# Substitutions in a minibinder against a TIM-barrel protein

The target is a TIM-barrel domain-containing protein from Pseudomonadota.

Target sequence: MSDSAVQFSVELKTVLEHEDRDHIFAPALALFPSALAKDITTFPLCNTNQITMEYLKTTRDCAPKNCYCAVFALDPFIDWKEFSALLLAAEFHGICNFPTIPSFDEVETNALAASDYSYEMELQRIKSFAGNQFEMLILYSSRNQFELCTKIIDEGTIHHCHVDRVADFSSC

Starting binder sequence: NYEKAEPFFRLQVRALIKRFDLSPEEAAEFEKEFEKELEKFMKKLDSDPSADEIREFANEFYEGLWKLLEWVLEKRQ

A model of the two together, with the target as the first chain:
């Protein structure tokens, strides 16, 4: 497996300036102080999928190669058909599970699973949303999560990245 | 399935308190206002809103919580 660099990005046009890495496109990160943005978007402090959809509705930029759109798979409020259509119109080839359950500790993860907010559910939903249309960049944080991912998503084009290895969008 | 989202929000607030290292006093203040915002949001969902309205209400809820966290963090100055 390649150990390619992975970075968050908040604008599609700037992804072309860094073709040496994979990008997770997450425009919600631009709304917050850069030192806090990743933590803030992990919590219910903004509607990350809706922000992405509004970006895609209002810009004419297309996704470069190796750009994965961040998708909060457990979002209970989003119109998934509309989201898919916007991604395809913007020429995305891939998606990524962000925000993601791997960002929480084991105690919190177990408690969330009791309410149907498990990493397994996140993987099933991202797999279903990807269908035959999108490659997947899957975030994980533990060996058990990595193994679960390889079990649930066992074919197609998939890449894995540890949550702690994704560079912040302002670090360059 | 808005009822299933409520436990998710509560657990995330607890993790937020830990992640931002809120003092017991700050955490109590945040949780008090979170409960008010959540109750307001859930009542709006009981009115059988359209999909666009649901997204608008969710955005209002999220913005309310962000403003609250922002205010708590600014008091530390």

All structures and binding effects here are computed rather than measured.

## Step 1: L16M + R55K + Y62G

With L16M + R55K + Y62G, predicted affinity falls sharply. The complex is too uncertain to reveal new contacts. In the starting binder, Leu16 rests on target Phe43 and Leu45, Arg55 only grazes the target, and Tyr62 covers the target loop from Pro44 to Asn47. Glycine removes that ring and tends to destabilize helices, making it the likeliest of the three suspects.

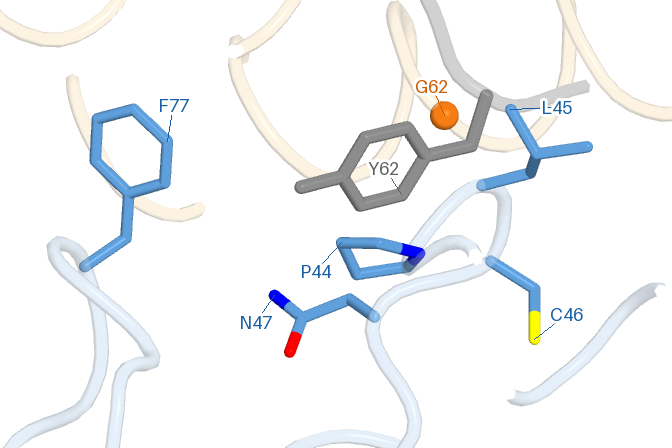
Y62G beside target Pro44, Leu45, Cys46, Asn47 and Phe77, with the old side chain gray, the new one orange and target residues blue. Each close-up shows one of several predicted models, with close polar atoms joined by dashes; the text goes by what most predictions agree on, which may be fewer bonds.

## Step 2: F9Y + N59V

F9Y + N59V gives a poorer predicted binder. No reliable binding arrangement emerges. Binder Phe9 normally lies against target Pro44 and Phe77, where an added hydroxyl may be hard to bury. Valine also cannot reproduce the hydrogen bond from binder Asn59 to target Asn47.

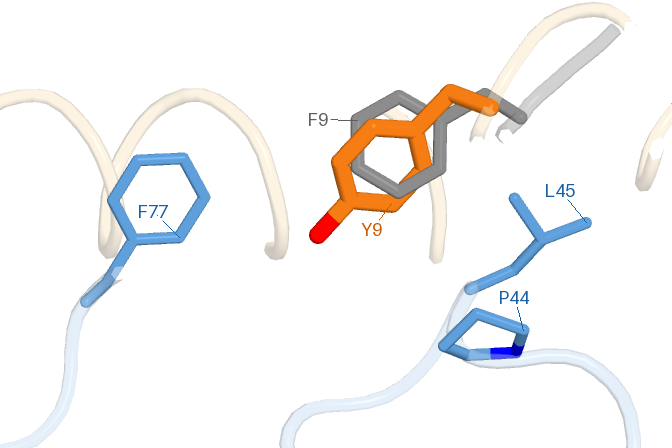
F9Y with target Pro44, Leu45 and Phe77.

## Step 3: F8W + R19N + Y62V

F8W + R19N + Y62V underperforms badly in silico. Its placement is unresolved, so only the old contacts offer clues. Tryptophan may crowd binder Phe8's site among target Phe72, Leu112 and Tyr117. Asparagine lacks the charge and reach that let binder Arg19 form a salt bridge with target Asp39, and valine offers much less surface than binder Tyr62.

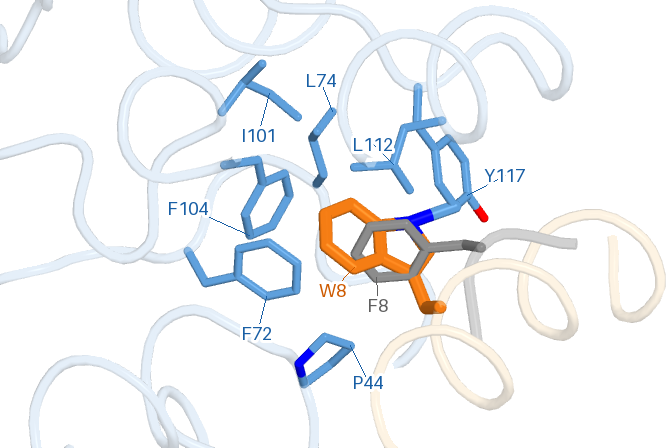
F8W among target Pro44, Phe72, Phe104, Leu112 and Tyr117.

## Step 4: F8M + L16F

F8M + L16F comes out about level in the prediction, so the starting design remains the running best. Binder Met8 keeps target Leu112 and Tyr117 but loses Phe72, while binder Phe16 meets target Phe43 and Leu45 as leucine did. Both positions seem to accept other hydrophobic shapes, though a gain could be masking a loss.

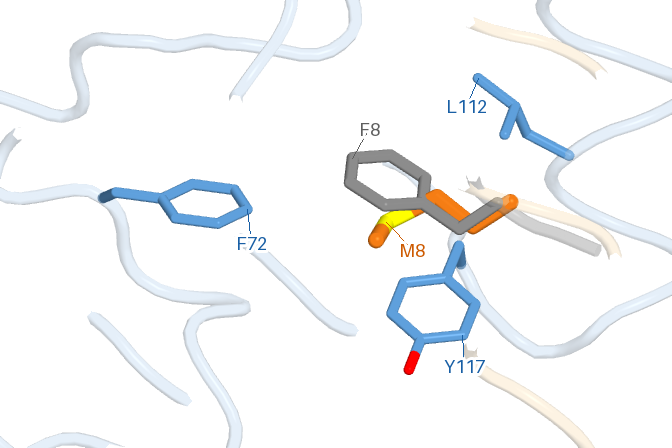
F8M with target Phe72, Leu112 and Tyr117.

## Step 5: F8Y + R19Q + R55Y

Predicted affinity falls with F8Y + R19Q + R55Y. The binder cannot be placed with confidence. Neutral glutamine cannot replace binder Arg19's salt bridge to target Asp39, which is one plausible cost. The tyrosines could also matter, one bringing a hydroxyl to a largely hydrophobic site and the other removing a positive charge near target Asp79 and Glu82.

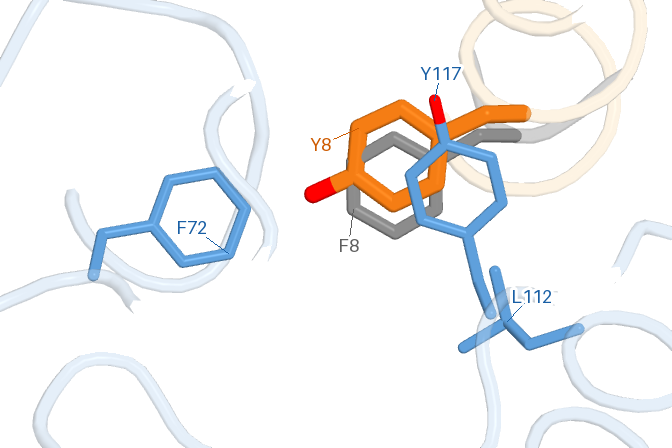
F8Y with target Phe72, Leu112 and Tyr117.

## Step 6: L69H + L73Y

The L69H + L73Y variant comes out behind in the prediction. It yields no dependable complex, and the old contacts explain little: binder Leu69 and Leu73 merely brush target Leu45 and Leu36, respectively. More polar rings might disturb the binder's own helix packing.

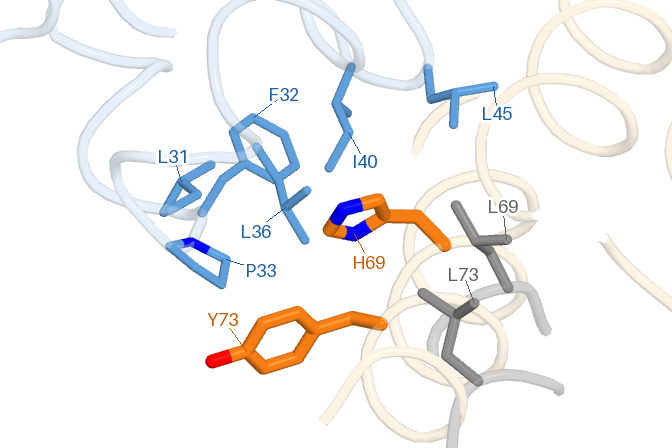
L69H + L73Y near target Phe32, Leu36, Ile40 and Leu45.

## Step 7: A27T

A27T makes a far better predicted binder and becomes the running best. Neither alanine nor threonine at this position in the binder's second helix makes lasting contact with the target. Elsewhere, binder Trp66 gains target Leu45, and binder Phe20 loses target Leu36. The helices may settle differently, but the contacts do not account for so large a gain.

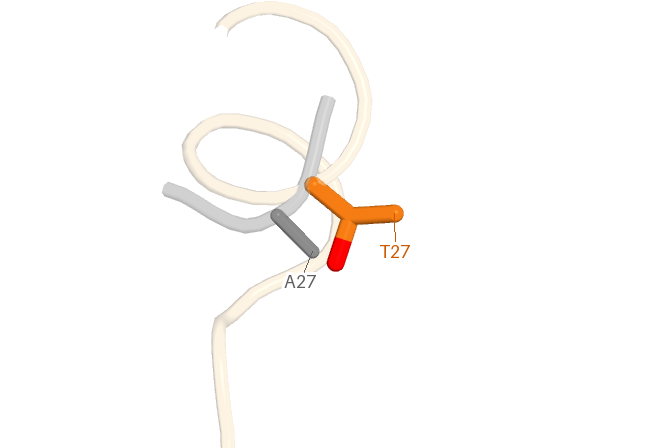
A27T, with no target residue close enough to draw.

## Step 8: R19K + F20M + W66E

R19K + F20M + W66E lands far behind the running best in the prediction. Binder Lys19 keeps the salt bridge to target Asp39 but loses arginine's hydrogen bond to the target Ser103 backbone. Binder Met20 gives up phenylalanine's contacts with target Asp39 and Phe43. Binder Glu66 disengages from target Phe32, Ile40 and Leu45, the hydrophobic patch tryptophan covered. Any of these losses could contribute.

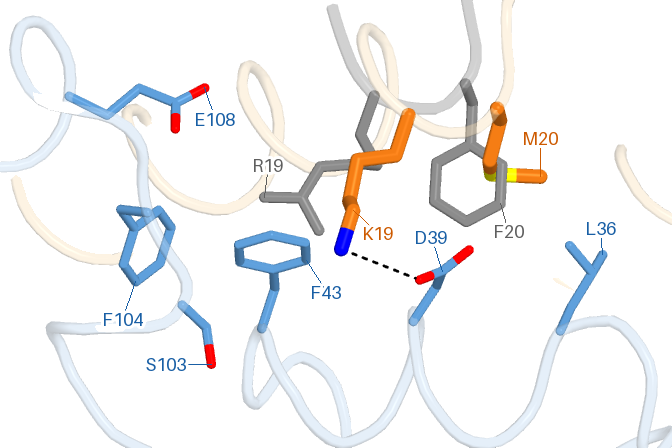
R19K + F20M with target Leu36, Asp39, Phe43 and Ser103.

## Step 9: Q12F

On its own, Q12F makes predicted affinity fall steeply. Binder Gln12 touches target Pro44 and hydrogen-bonds to the target Thr42 backbone. Phenylalanine keeps Pro44 and adds target Phe43, Phe104 and Leu112, but cannot make that bond. Meanwhile, binder Phe8 loses target Leu112 and binder Trp66 loses target Leu45. The ring appears to trade away a useful polar contact while displacing other side chains.

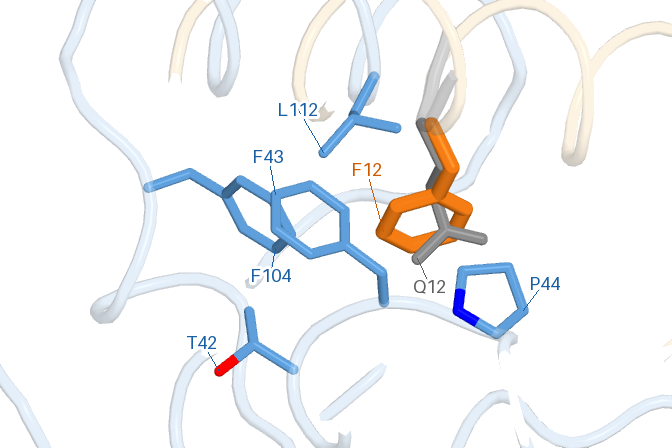
Q12F among target Thr42, Phe43, Pro44, Phe104 and Leu112.

## Step 10: P7Q + L11H + R55K

P7Q + L11H + R55K outperforms the running best in silico, and all three substitutions carry forward. Binder Gln7 settles against target Ser115, which proline hardly reached, and probably suits the first helix better. Binder His11 retains leucine's contacts with target Ala111 and Leu112 and adds a hydrogen bond to the Ala111 backbone. Binder Lys55 exchanges arginine's contact with target Phe77 for a salt bridge to target Glu82. Their separate contributions are unknown.

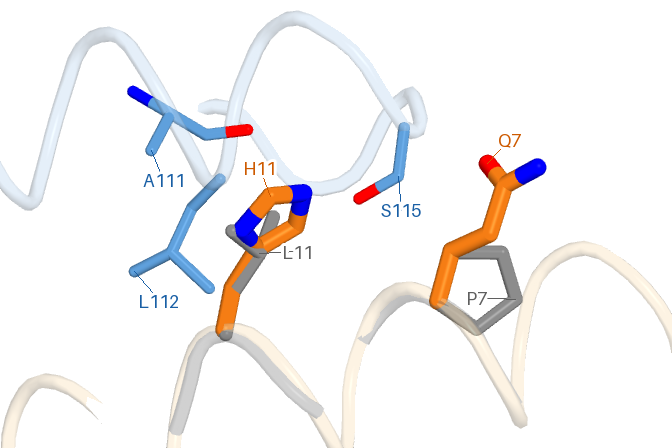
L11H + P7Q beside target Ala111, Leu112 and Ser115.

## Step 11: K4Y + F8Y + L16I

K4Y + F8Y + L16I is a much poorer predicted binder. Binder Tyr4 still touches target Asp116 but forfeits lysine's salt bridge. Binder Tyr8 swaps target Phe72 for Pro44, while binder Ile16 keeps leucine's partners. Binder Gln12 also loses its hydrogen bond to target Thr42, and binder Lys18 its salt bridge to target Glu108. These polar losses along the first helix may explain the drop.

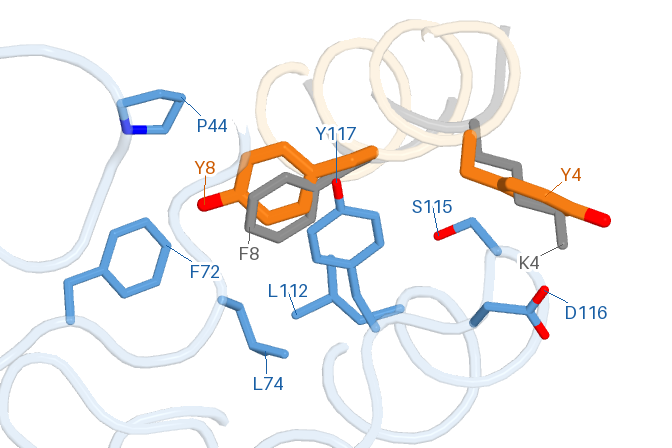
F8Y + K4Y with target Pro44, Phe72, Leu112, Asp116 and Tyr117.

## Step 12: W66E

W66E alone underperforms by a wide margin in silico. Binder Trp66 spans target Phe32, Ile40 and Leu45, whereas glutamate touches only target Cys46. Binder Leu65 and Leu69 pick up target Leu45, but the polar links from binder Gln12 and Lys18 to target Thr42 and Glu108 disappear. A small, charged side chain seems ill suited to this oily patch, and could by itself account for the fall in step 8.

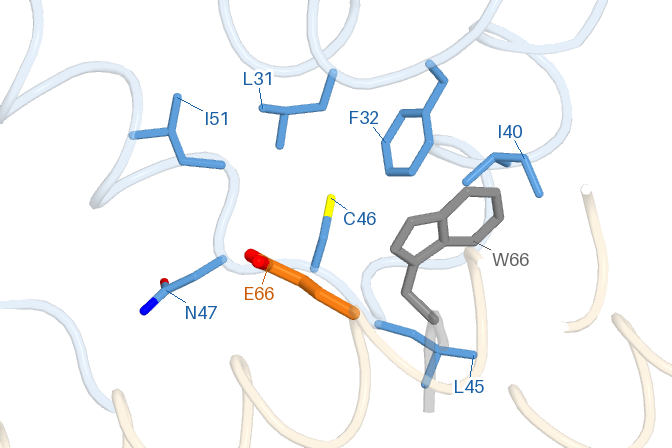
W66E with target Phe32, Ile40, Leu45 and Cys46.

## Step 13: F8V + K55R

Predicted affinity rises with F8V + K55R, giving a new running best. Binder Val8 keeps target Tyr117 but releases Phe72 and Leu112. Binder Gln12 now hydrogen-bonds to target Tyr117, perhaps because valine leaves it room. The restored binder Arg55 trades lysine's salt bridge with target Glu82 for contact with target Phe77 and a hydrogen bond to its backbone, while binder Tyr2 and Phe9 lose Phe77. The new hydrogen bonds may outweigh the lost packing, though neither substitution can claim the gain alone.

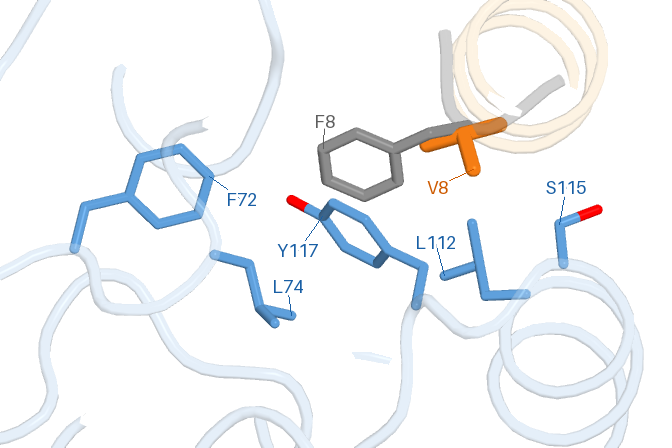
F8V near target Phe72, Leu112 and Tyr117.

## Step 14: I54A + W66E

With I54A + W66E, the design comes out far behind in the prediction. Binder Ala54 scarcely reaches target Phe77, which isoleucine pressed against, and binder Glu66 again abandons the target patch around Phe32. Since W66E was already very costly alone, the effect of I54A remains unclear.

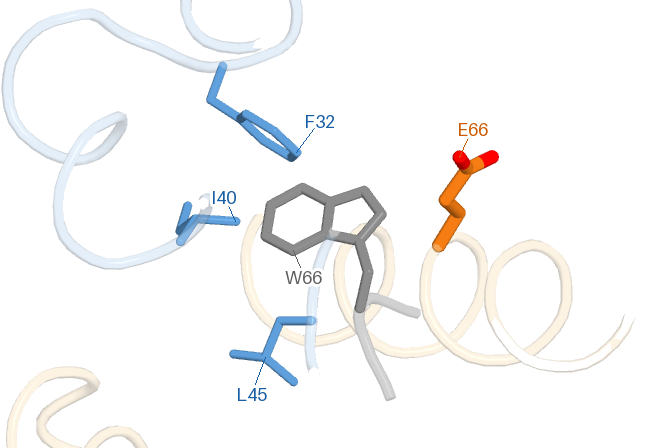
W66E with target Phe32, Ile40 and Leu45.

## Step 15: Q12Y

Q12Y underperforms the running best in silico. Binder Tyr12 lies against target Phe43, Pro44, Phe104, Leu112 and Tyr117, but glutamine's hydrogen bond to Tyr117 is gone. As with Q12F, wider contact comes with lower predicted affinity, suggesting that this site prefers a slim, flexible hydrogen-bonding group to a ring.

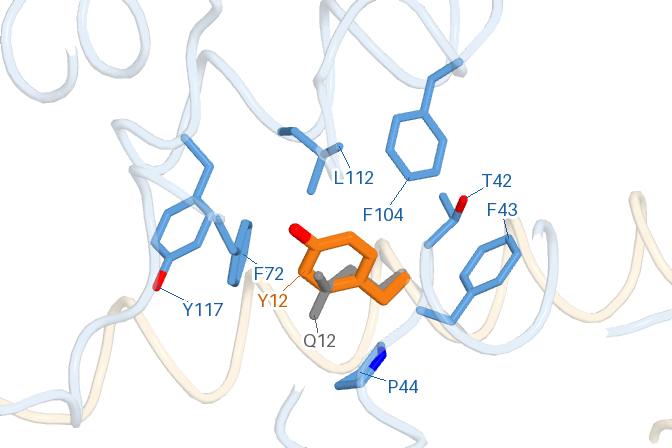
Q12Y among target Phe43, Pro44, Phe104, Leu112 and Tyr117.

## Step 16: Y62R + L69I

Y62R + L69I produces a far poorer predicted binder. Its position on the target is uncertain. Binder Tyr62 covers target Pro44 through Asn47 as well as Phe77, a mostly nonpolar surface that charged arginine probably fits badly. Binder Leu69 only skims target Leu45, but its replacement may contribute too.

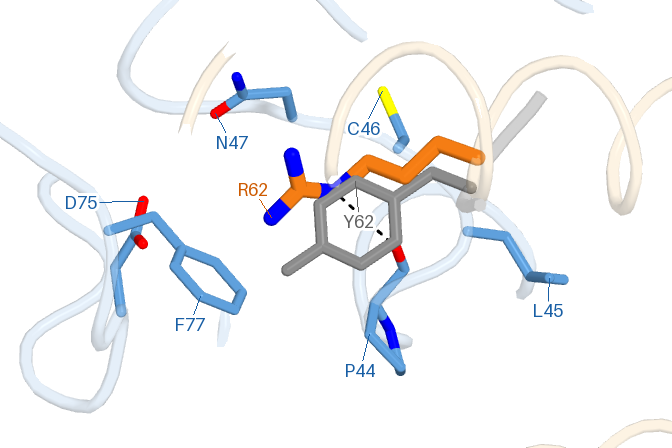
Y62R with target Pro44, Leu45, Cys46, Asn47 and Phe77.

## The final design

The best design overall comes from step 13 and is a far better predicted binder than the start, with a confidently modelled interface. It carries P7Q + F8V + L11H + A27T, with binder position 55 back to arginine.

Final binder sequence: NYEKAEQVFRHQVRALIKRFDLSPEETAEFEKEFEKELEKFMKKLDSDPSADEIREFANEFYEGLWKLLEWVLEKRQ

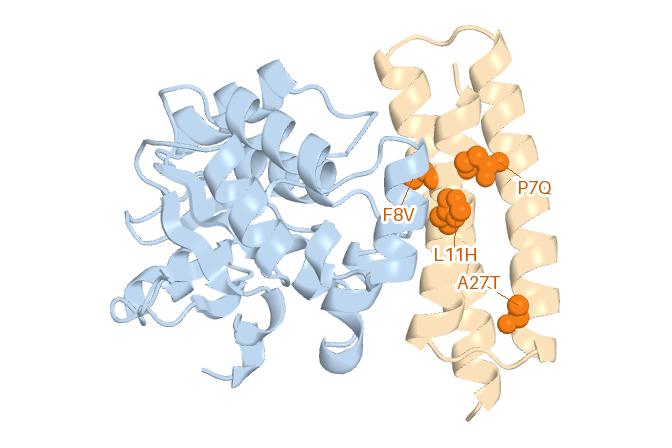
The final complex, with the target pale blue, the binder pale orange and side chains that differ from the start as orange spheres.

## What this target wants

The predictions favor large aromatic side chains on the binder's third helix: Trp66 over target Phe32, Ile40 and Leu45, and Tyr62 along the target's Pro44 to Asn47 loop. The evidence for Trp66 is direct, while Tyr62 was only replaced alongside other residues. Binder Phe9, Leu16 and Phe20 add hydrophobic cover around target Phe43 to Leu45, and binder Phe41, Ile54, Arg55 and Ala58 surround target Phe77.

On the first helix, the favored designs keep positive charges facing target acids: binder Lys4 at Asp116, Lys18 at Asp105 and Glu108, and Arg19 at Asp39. They also keep binder Gln12 as a hydrogen-bonding partner. Binder position 8 needs no ring, as valine serves in the best design. Binder Gln7 and His11 help as part of a group, and Thr27 helps greatly without steady contact with the target.

The predictions most clearly disfavor glutamate at binder position 66 and aromatic rings at position 12. Less conclusively, they argue against replacing Tyr62, removing the charge at positions 4 or 19, and putting tyrosine or tryptophan at position 8.